# Computed effects of side-chain edits in a minibinder against a Mycoplasma cysteine hydrolase

The target is a cysteine hydrolase of the isochorismatase family from Mycoplasma; the sequence shown may be one domain of it.

Target sequence: MNKRLLIVVDMLNGFAYEGALASNNIKDIIPTIQDIVQNFDNNLFVCDHHYEDDLEMQVYPQHCLANSTQAQIVPQLQPYVKEILYKNTTNAFWDIPVNLWDKYDEFYIVGCCSDICVLQLTLSLKTYLNKLHADKKIFVYKDAIATYDAPQHDAKEFNKFAIELLKNAGVIVKRWEM

The site combines helical residues, among them Tyr17, Pro75, Gln76, Gln78, Pro79 and Tyr80, with loop residues such as Gln72 and Lys82. It therefore offers proline and tyrosine surfaces for nonpolar contact, polar glutamines, and a positive charge. The binder is a 64-residue minibinder.

Starting binder sequence: MSLAEQFKEILEERGPEAFFAAFRELVEEMRANGYSEELLEIFVEAFKPHFPPEYGPYFEEALR

The two are predicted to dock like this:
């Protein structure tokens, strides 16, 4: 049996329930992720963990500050968390120790936002594995990723673009099946 | 070990009284850390299905 890792990106109160970046689109994928996480032996939650002087706060409204409720994993997923890793940028790849990638045969990515943190991590991992000639599979469950709606940012369009970019890079995109 | 797995071990090894004492402490710690009562209710509801339904009243007591 192939050893699988589920990576759950930014499923935090600050993206689902409260704060400047909260979106019902992220809240709406929680039940699907709750089902997925129970079908994996191993998971890693990668979580925004910001301080006020982080450079990224010059681009985004202040969110998910360390020690705030916004920075906490959404309550429906809390019972299932095995490993947590903090990041202060949109790309968790910089924070994940490279020896983690050696421990698993397959990687599964869910969470938010599809076109930002999910896309950046997934493509970074794909190109890293390509560089090492490591023929390991990367999966994304398209019904378990989401992004926000804003002026000049239509969530459906940006979600579609993110999925297209993942497919073009050789990431396996599929629906979660019960 | 996940939190759900840790609490299953407490229940199996030490019984229901030890389990719910530990669970109450967890909920109170989350409350002290700023969790709203709404988010605490959601947390408890996510936890309950891992355990037999006769424990429902004990989970409700942790919210009080």
């Amino acid at each position: 049996m192939n050893k699988r890792l589920l990576i759950v990106v930014d499923m935090l109160n600050g993206f689902a329930y409260e704060g400047a970046l909260a979106s019902n689109n992220i809240k709406d994928i929680i039940p699907t992720i709750q089902d997925i996480v129970q079908n994996f032996d191993n998971n890693l939650f990668v979580c925004d963990h910001h301080y006020e002087d982080d450079l990224e706060m010059q681009v985004y409204p202040q969110h998910c500050l360390a020690n705030s409720t916004q920075a906490q994993i959404v309550p429906q997923l809390q019972p299932y968390v095995k490993e947590i890793l903090y990041k202060n940028t949109t790309n968790a790849f910089w924070d994940i120790p490279v020896n983690l990638w050696d421990k698993y045969d397959e990687f599964y990515i869910v969470g938010c936002c599809s076109d930002i943190c999910v896309l950046q991590l997934t493509l970074s991992l794909k190109t890293y594995l390509n560089k090492l000639h490591a023929d390991k599979k990367i999966f994304v469950y398209k019904d378990a990723i989401a992004t926000y709606d804003a002026p000049q940012h239509d969530a459906k369009e940006f979600n579609k673009f993110a999925i297209e970019l993942l497919k073009n890079a050789g990431v396996i995109v599929k629906r979660w099946e019960m | 070990m996940s939190l759900a797995e840790q609490f299953k071990e407490i229940l199996e090894e030490r019984g229901p009284e030890a389990f719910f004492a530990a669970f109450r402490e967890l909920v109170e710690e989350m409350r002290a850390n700023g969790y709203s009562e709404e988010l605490l209710e959601i947390f408890v509801e996510a936890f309950k299905p891992h355990f037999p339904p006769e424990y429902g009243p004990y989970f409700e007591e942790a919210l009080r």

In the starting model, helix 1 of the binder runs along Pro79, where the backbones of Leu3 and Ala4 hydrogen-bond to the target's backbone, and Glu5 forms a salt bridge with Lys82. Helix 3 supplies most of the nonpolar contacts. No binding has been measured here: the structures and the outcomes are all computed. Each design below is compared with the baseline, the best design so far, which at first is the starting binder.

## 1. Tyrosine in place of Ser2, glutamate in place of Phe47

Ser2, in the loop before helix 1, lies against the target's Tyr80 and Lys82. Phe47, on helix 3, covers Pro79. The interface with the target after the two edits is plausibly far less stable, so the baseline stays as it is. Neither new side chain is placed with confidence. A charged glutamate is probably a poor substitute for an aromatic ring against proline, but the edits are not separated, and tyrosine may share the blame.

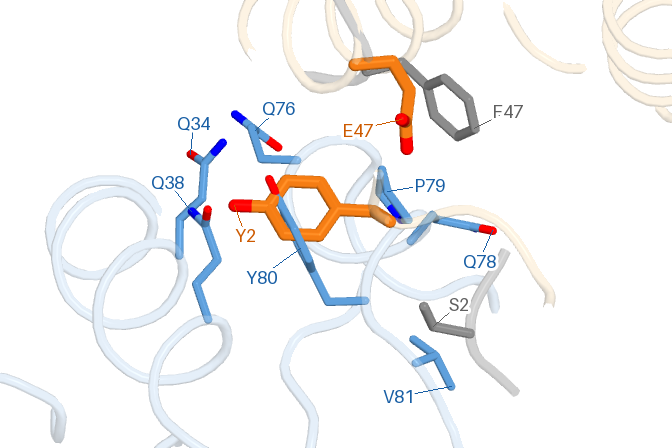
Tyrosine in place of Ser2 and glutamate in place of Phe47, laid onto the earlier design's pose, near Gln76, Gln78, Pro79 and Tyr80 (old side chains gray, new ones orange, target residues blue). In every panel, a dashed line is a polar contact in that particular model; the text follows the consensus of the predictions, so the two can differ.

## 2. Alanine in place of Phe47

This edit returns to Phe47 alone and its contact with the target's Pro79. When it is modeled, the complex with the target is destabilized, and the baseline is kept. Ala47 has no steady contact with the target. Nearby, Phe43 loses Gln78 and His50 loses Tyr80, while Ala4 gains Tyr80 and Ile42 gains Tyr17. The likely reason is size: a methyl group is too small to replace the ring.

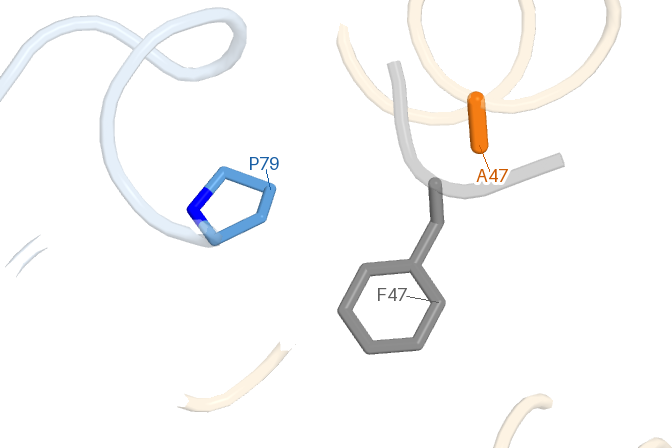
Alanine in place of Phe47, with the target's Pro79.

## 3. Phenylalanine in place of Tyr35

Tyr35 sits in the loop before helix 3. It rests on the target's Gln72 and hydrogen-bonds to Gln78. Applied to this binder, the edit is predicted to be strongly beneficial for binding the target, and Phe35 enters the baseline. The contact with Gln72 remains and the hydrogen bond to Gln78 is gone, while the backbone of neighboring Gly34 now hydrogen-bonds to Thr69. Perhaps the hydroxyl costs more to bury here than its hydrogen bond repays.

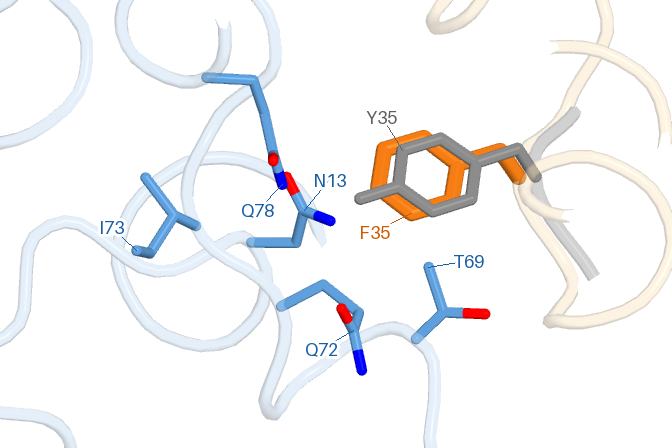
Phenylalanine in place of Tyr35, near the target's Asn13, Thr69, Gln72, Ile73 and Gln78.

## 4. Leucine in place of Phe47

Phe47 still covers the target's Pro79 in the new baseline. The interface with the target after this edit is plausibly less stable, and Phe47 is retained. Leu47 does keep contact with Pro79, so contact alone does not explain the loss. Leucine is nonpolar but smaller than phenylalanine and not aromatic, which may make its cover of the proline less effective.

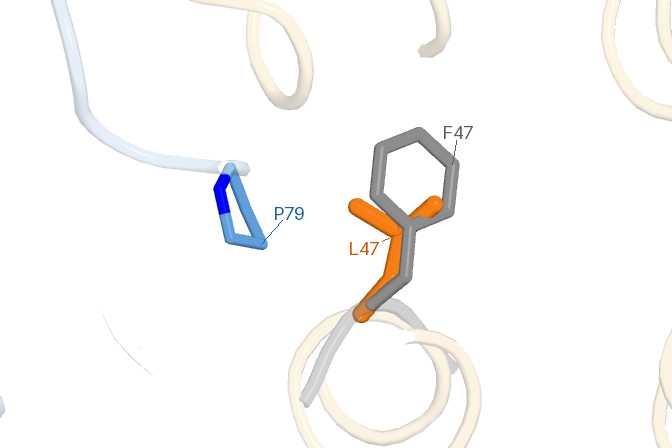
Leucine in place of Phe47, with the target's Pro79.

## 5. Serine in place of Ile42, tryptophan in place of His50

Both residues are on helix 3. Ile42 contacts the target's Pro75 and Gln76; His50 contacts Tyr80 and hydrogen-bonds to it. When the two edits are modeled together, the complex with the target is strongly destabilized, and neither is adopted. The position of both new side chains is uncertain. Serine is small and polar where isoleucine offered nonpolar surface, a plausible part of the cause, though the share due to tryptophan cannot be told.

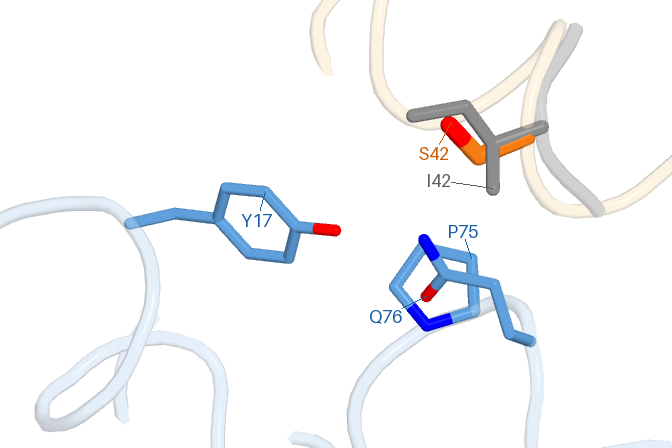
Serine in place of Ile42, near the target's Tyr17, Pro75 and Gln76.

## 6. Isoleucine in place of Ala46

Ala46, on the target-facing side of helix 3, touches Gln76. Applied to this binder, the edit is predicted to be severely detrimental to binding the target, and Ala46 remains in the baseline. Yet Ile46 reaches more of the target than alanine does, touching Gln76, Pro79 and Tyr80. Ala4, meanwhile, loses its contact with Pro79. The added bulk possibly crowds a tight spot, so that the extra contacts come at the expense of the surrounding fit.

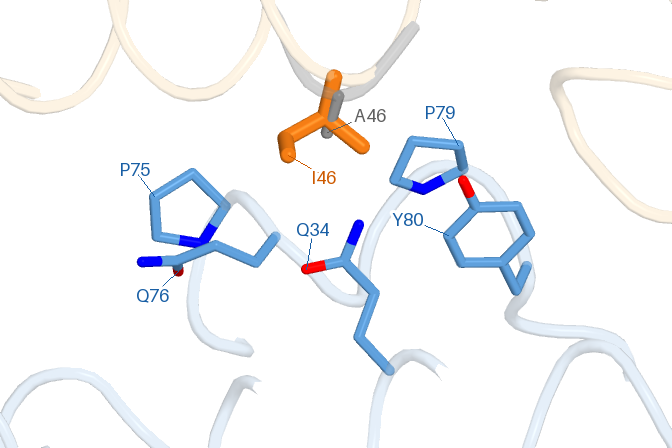
Isoleucine in place of Ala46, near the target's Gln34, Pro75, Gln76, Pro79 and Tyr80.

## 7. Tyrosine in place of Phe43

Phe43, on helix 3, lies against the target's Pro75, Gln78 and Pro79. The interface with the target after this edit is plausibly much less stable, and the baseline does not change. The model gives no reliable position for Tyr43. The two residues differ only by a hydroxyl, so the likely problem is a polar group brought into a largely nonpolar contact.

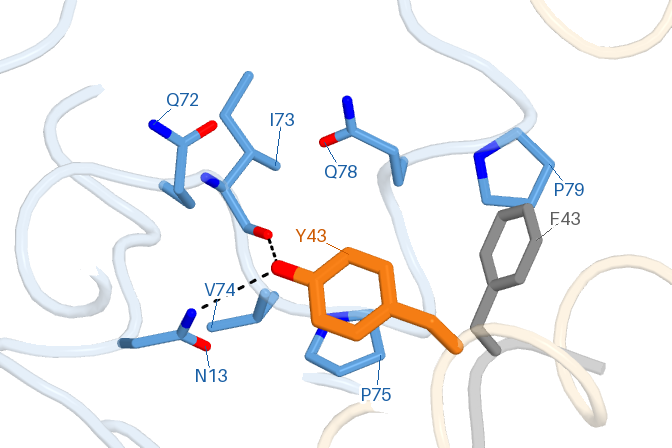
Tyrosine in place of Phe43, near the target's Asn13, Gln72, Ile73, Val74, Pro75, Gln78 and Pro79.

## 8. Glutamine in place of Leu3, arginine in place of Glu5

Both residues are on helix 1. Leu3 touches the target's Pro79 and shares a backbone hydrogen bond with it, and Glu5 forms the salt bridge with Lys82. When both edits are modeled, the complex with the target is strongly destabilized, and the baseline stands. Neither new residue is confidently placed. Arginine would set a positive charge near the positive Lys82, a probable source of repulsion, but the polar glutamine may also contribute.

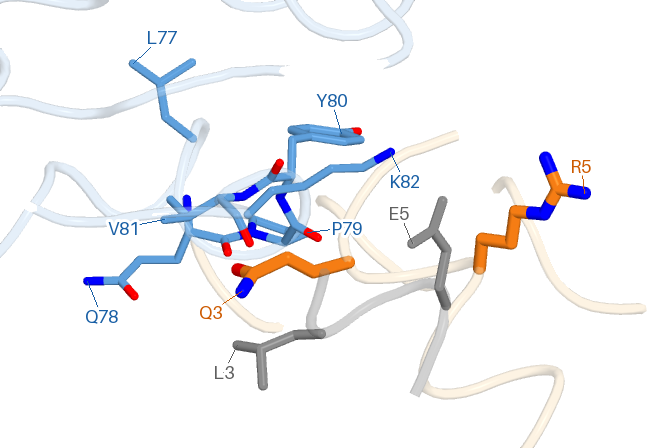
Glutamine in place of Leu3 and arginine in place of Glu5, laid onto the earlier design's pose, near the target's Gln78, Pro79, Tyr80 and Lys82.

## 9. Valine in place of Leu3, threonine in place of Leu39

Leu3 meets Pro79 as before. Leu39, on helix 3, fits against the target's Tyr17 and Pro75. Applied to this binder, the pair of edits is predicted to be highly detrimental to binding the target, so both leucines stay. The model is unsure where either replacement sits. Both are smaller than leucine, and threonine is also polar, so lost nonpolar surface is a reasonable guess; how the damage divides between them is unknown.

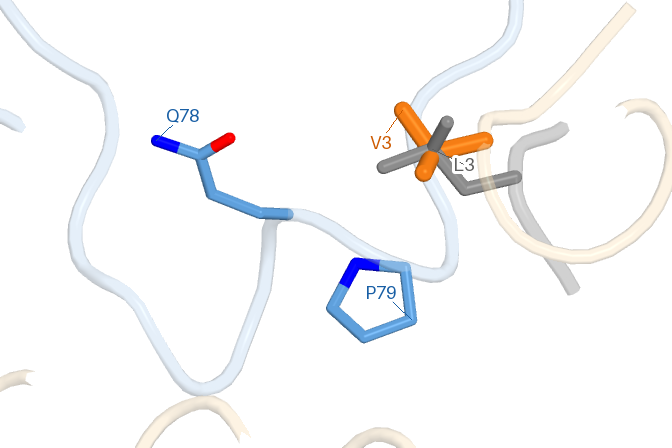
Valine in place of Leu3, near the target's Gln78 and Pro79.

## 10. Isoleucine in place of Leu39

Here Leu39, with its contacts to the target's Tyr17 and Pro75, is edited alone. The interface with the target after this edit is plausibly far less stable, and Leu39 is kept. Ile39 has no confidently predicted position. Isoleucine matches leucine in size and nonpolar character, so neither property explains the result; the different branching of the side chain may matter.

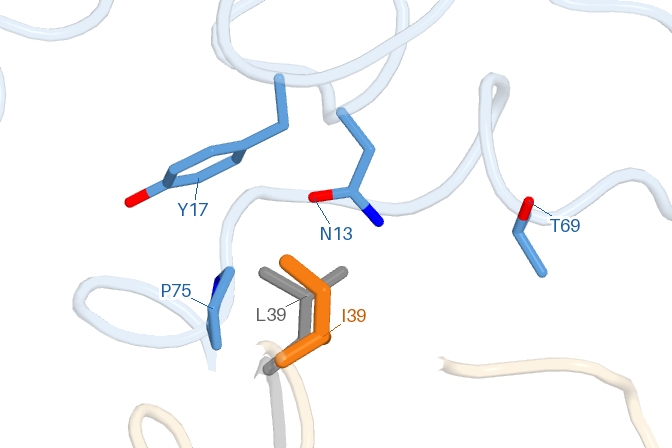
Isoleucine in place of Leu39, near the target's Asn13, Tyr17, Thr69 and Pro75.

## 11. Arginine in place of Gln6

Gln6, on helix 1, has no steady contact with the target. When this edit is modeled, the complex with the target is essentially unaffected, and the baseline keeps Gln6. Arg6 makes no steady contact either. With nothing at the interface gained or lost, the added positive charge seems to have little to act on.

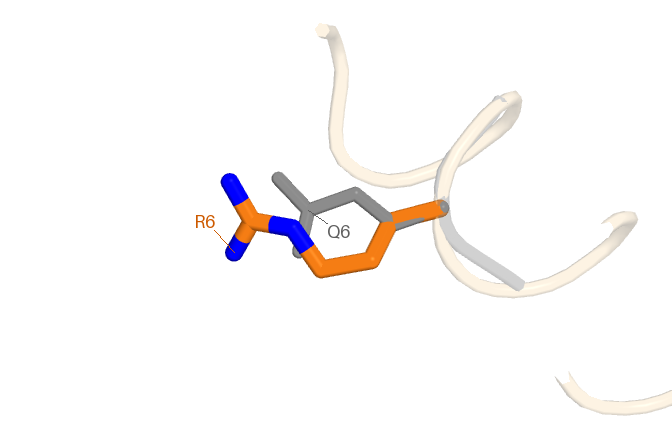
Arginine in place of Gln6, with no target residue close enough to be drawn.

## 12. Histidine in place of Gly34, phenylalanine in place of Ala46

Gly34, in the loop before helix 3, hydrogen-bonds through its backbone to the target's Thr69. Ala46 touches Gln76. Applied to this binder, the two edits together are predicted to be severely detrimental to binding the target, and the baseline is unchanged. Neither new side chain has a dependable position. Both edits add considerable bulk, which may not fit, but this design cannot show which one does the harm.

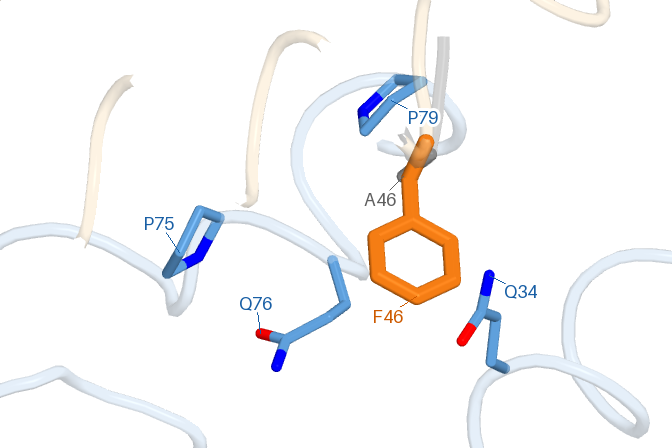
Phenylalanine in place of Ala46, near the target's Gln34, Pro75, Gln76 and Pro79.

## 13. Leucine in place of His50

His50, near the end of helix 3, contacts the target's Tyr80 and hydrogen-bonds to it. The interface with the target after this edit is plausibly more stable, and Leu50 joins Phe35 in the baseline. Leu50 still rests against Tyr80, without the hydrogen bond, and Ile42 gains contact with Tyr17. A nonpolar side chain probably suits the tyrosine's ring better than the more polar histidine.

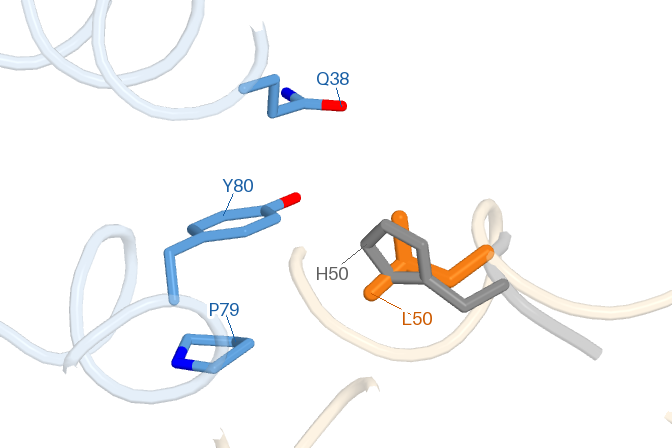
Leucine in place of His50, near the target's Gln38, Pro79 and Tyr80.

## 14. Tyrosine in place of Ala4

Ala4, on helix 1, touches the target's Pro79 and shares a backbone hydrogen bond with it. When this edit is modeled, the complex with the target is about as stable as before, and Ala4 stays in the baseline. Tyr4 keeps the backbone hydrogen bond but loses the side-chain contact with Pro79. The surviving bond may account for the small effect.

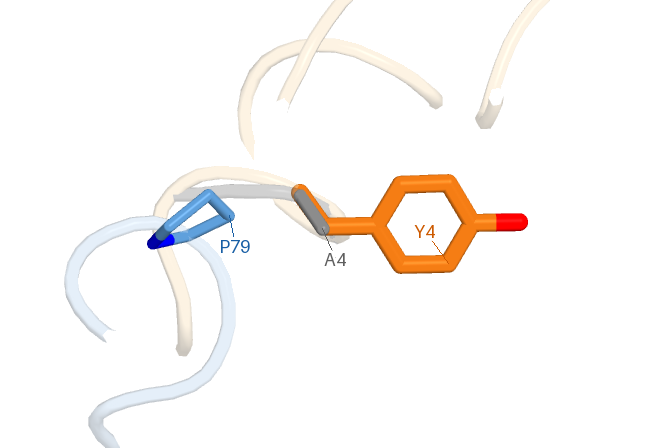
Tyrosine in place of Ala4, with the target's Pro79.

## 15. Glutamine in place of Asn33, tryptophan in place of Phe35

Asn33, on helix 2, makes only marginal contact with the target's Thr69. Phe35 lies against Gln72. Applied to this binder, the two edits together are predicted to be beneficial for binding the target, and both are carried forward. Gln33 touches Thr69 no more than asparagine did, whereas Trp35 reaches Thr69, Gln72, Pro75 and Gln78. The side chain of Ser2 also gains a hydrogen bond to the backbone of Pro79. Tryptophan's larger aromatic surface is the likelier cause, although the edits are not tested apart.

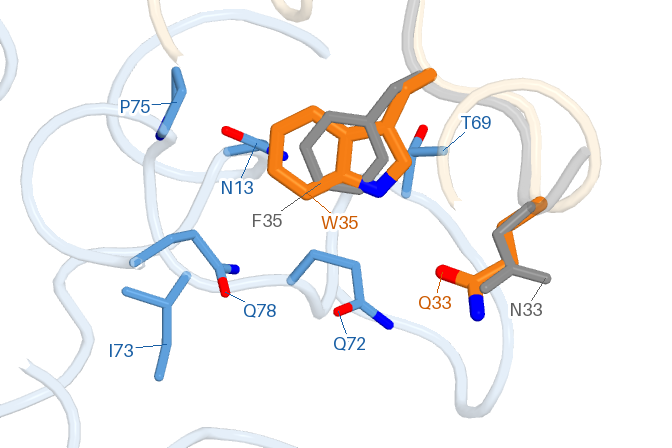
Tryptophan in place of Phe35 and glutamine in place of Asn33, near the target's Asn13, Thr69, Gln72, Ile73, Pro75 and Gln78.

## The best design

This last design is the overall best, and it is predicted to bind far better than the starting binder. It differs from it by glutamine at 33, tryptophan at 35 and leucine at 50, and its modeled interface is confident.

Final binder sequence: MSLAEQFKEILEERGPEAFFAAFRELVEEMRAQGWSEELLEIFVEAFKPLFPPEYGPYFEEALR

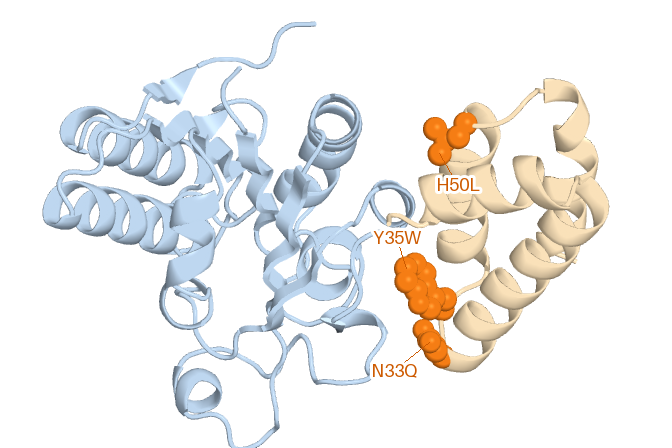
The whole final complex, with the target pale blue, the binder pale orange, and the side chains that differ from the start shown as orange spheres.

## What this target wants from a binder

The predictions favor a nonpolar helix 3 set against the target's prolines and tyrosines. Position 47 calls for phenylalanine over Pro79, as alanine and leucine both fall short. Position 43 also wants phenylalanine, without tyrosine's hydroxyl. Position 39 wants leucine specifically, since even isoleucine is costly. Position 50 prefers leucine to histidine beside Tyr80. Position 46 should stay small: isoleucine is harmful despite added contacts. Isoleucine at 42 looks valuable, but its only replacement came with a second edit.

In the loop, position 35 favors an aromatic side chain without a hydroxyl. Phenylalanine improves on tyrosine, and tryptophan appears better still, with the reservation that Gln33 arrived alongside it.

On helix 1, leucine at 3 and glutamate at 5, facing Pro79 and Lys82, seem worth keeping, though each was changed only in combination. Positions 4 and 6 tolerate the single edits tried.

The predictions advise against polar groups in the nonpolar contacts and extra bulk at 46, and they give reason for caution about a positive charge near Lys82. They also suggest that neither a hydrogen bond nor a larger number of contacts is a reliable guide by itself: two edits that give up a side-chain hydrogen bond are favored, and one that adds contacts is not.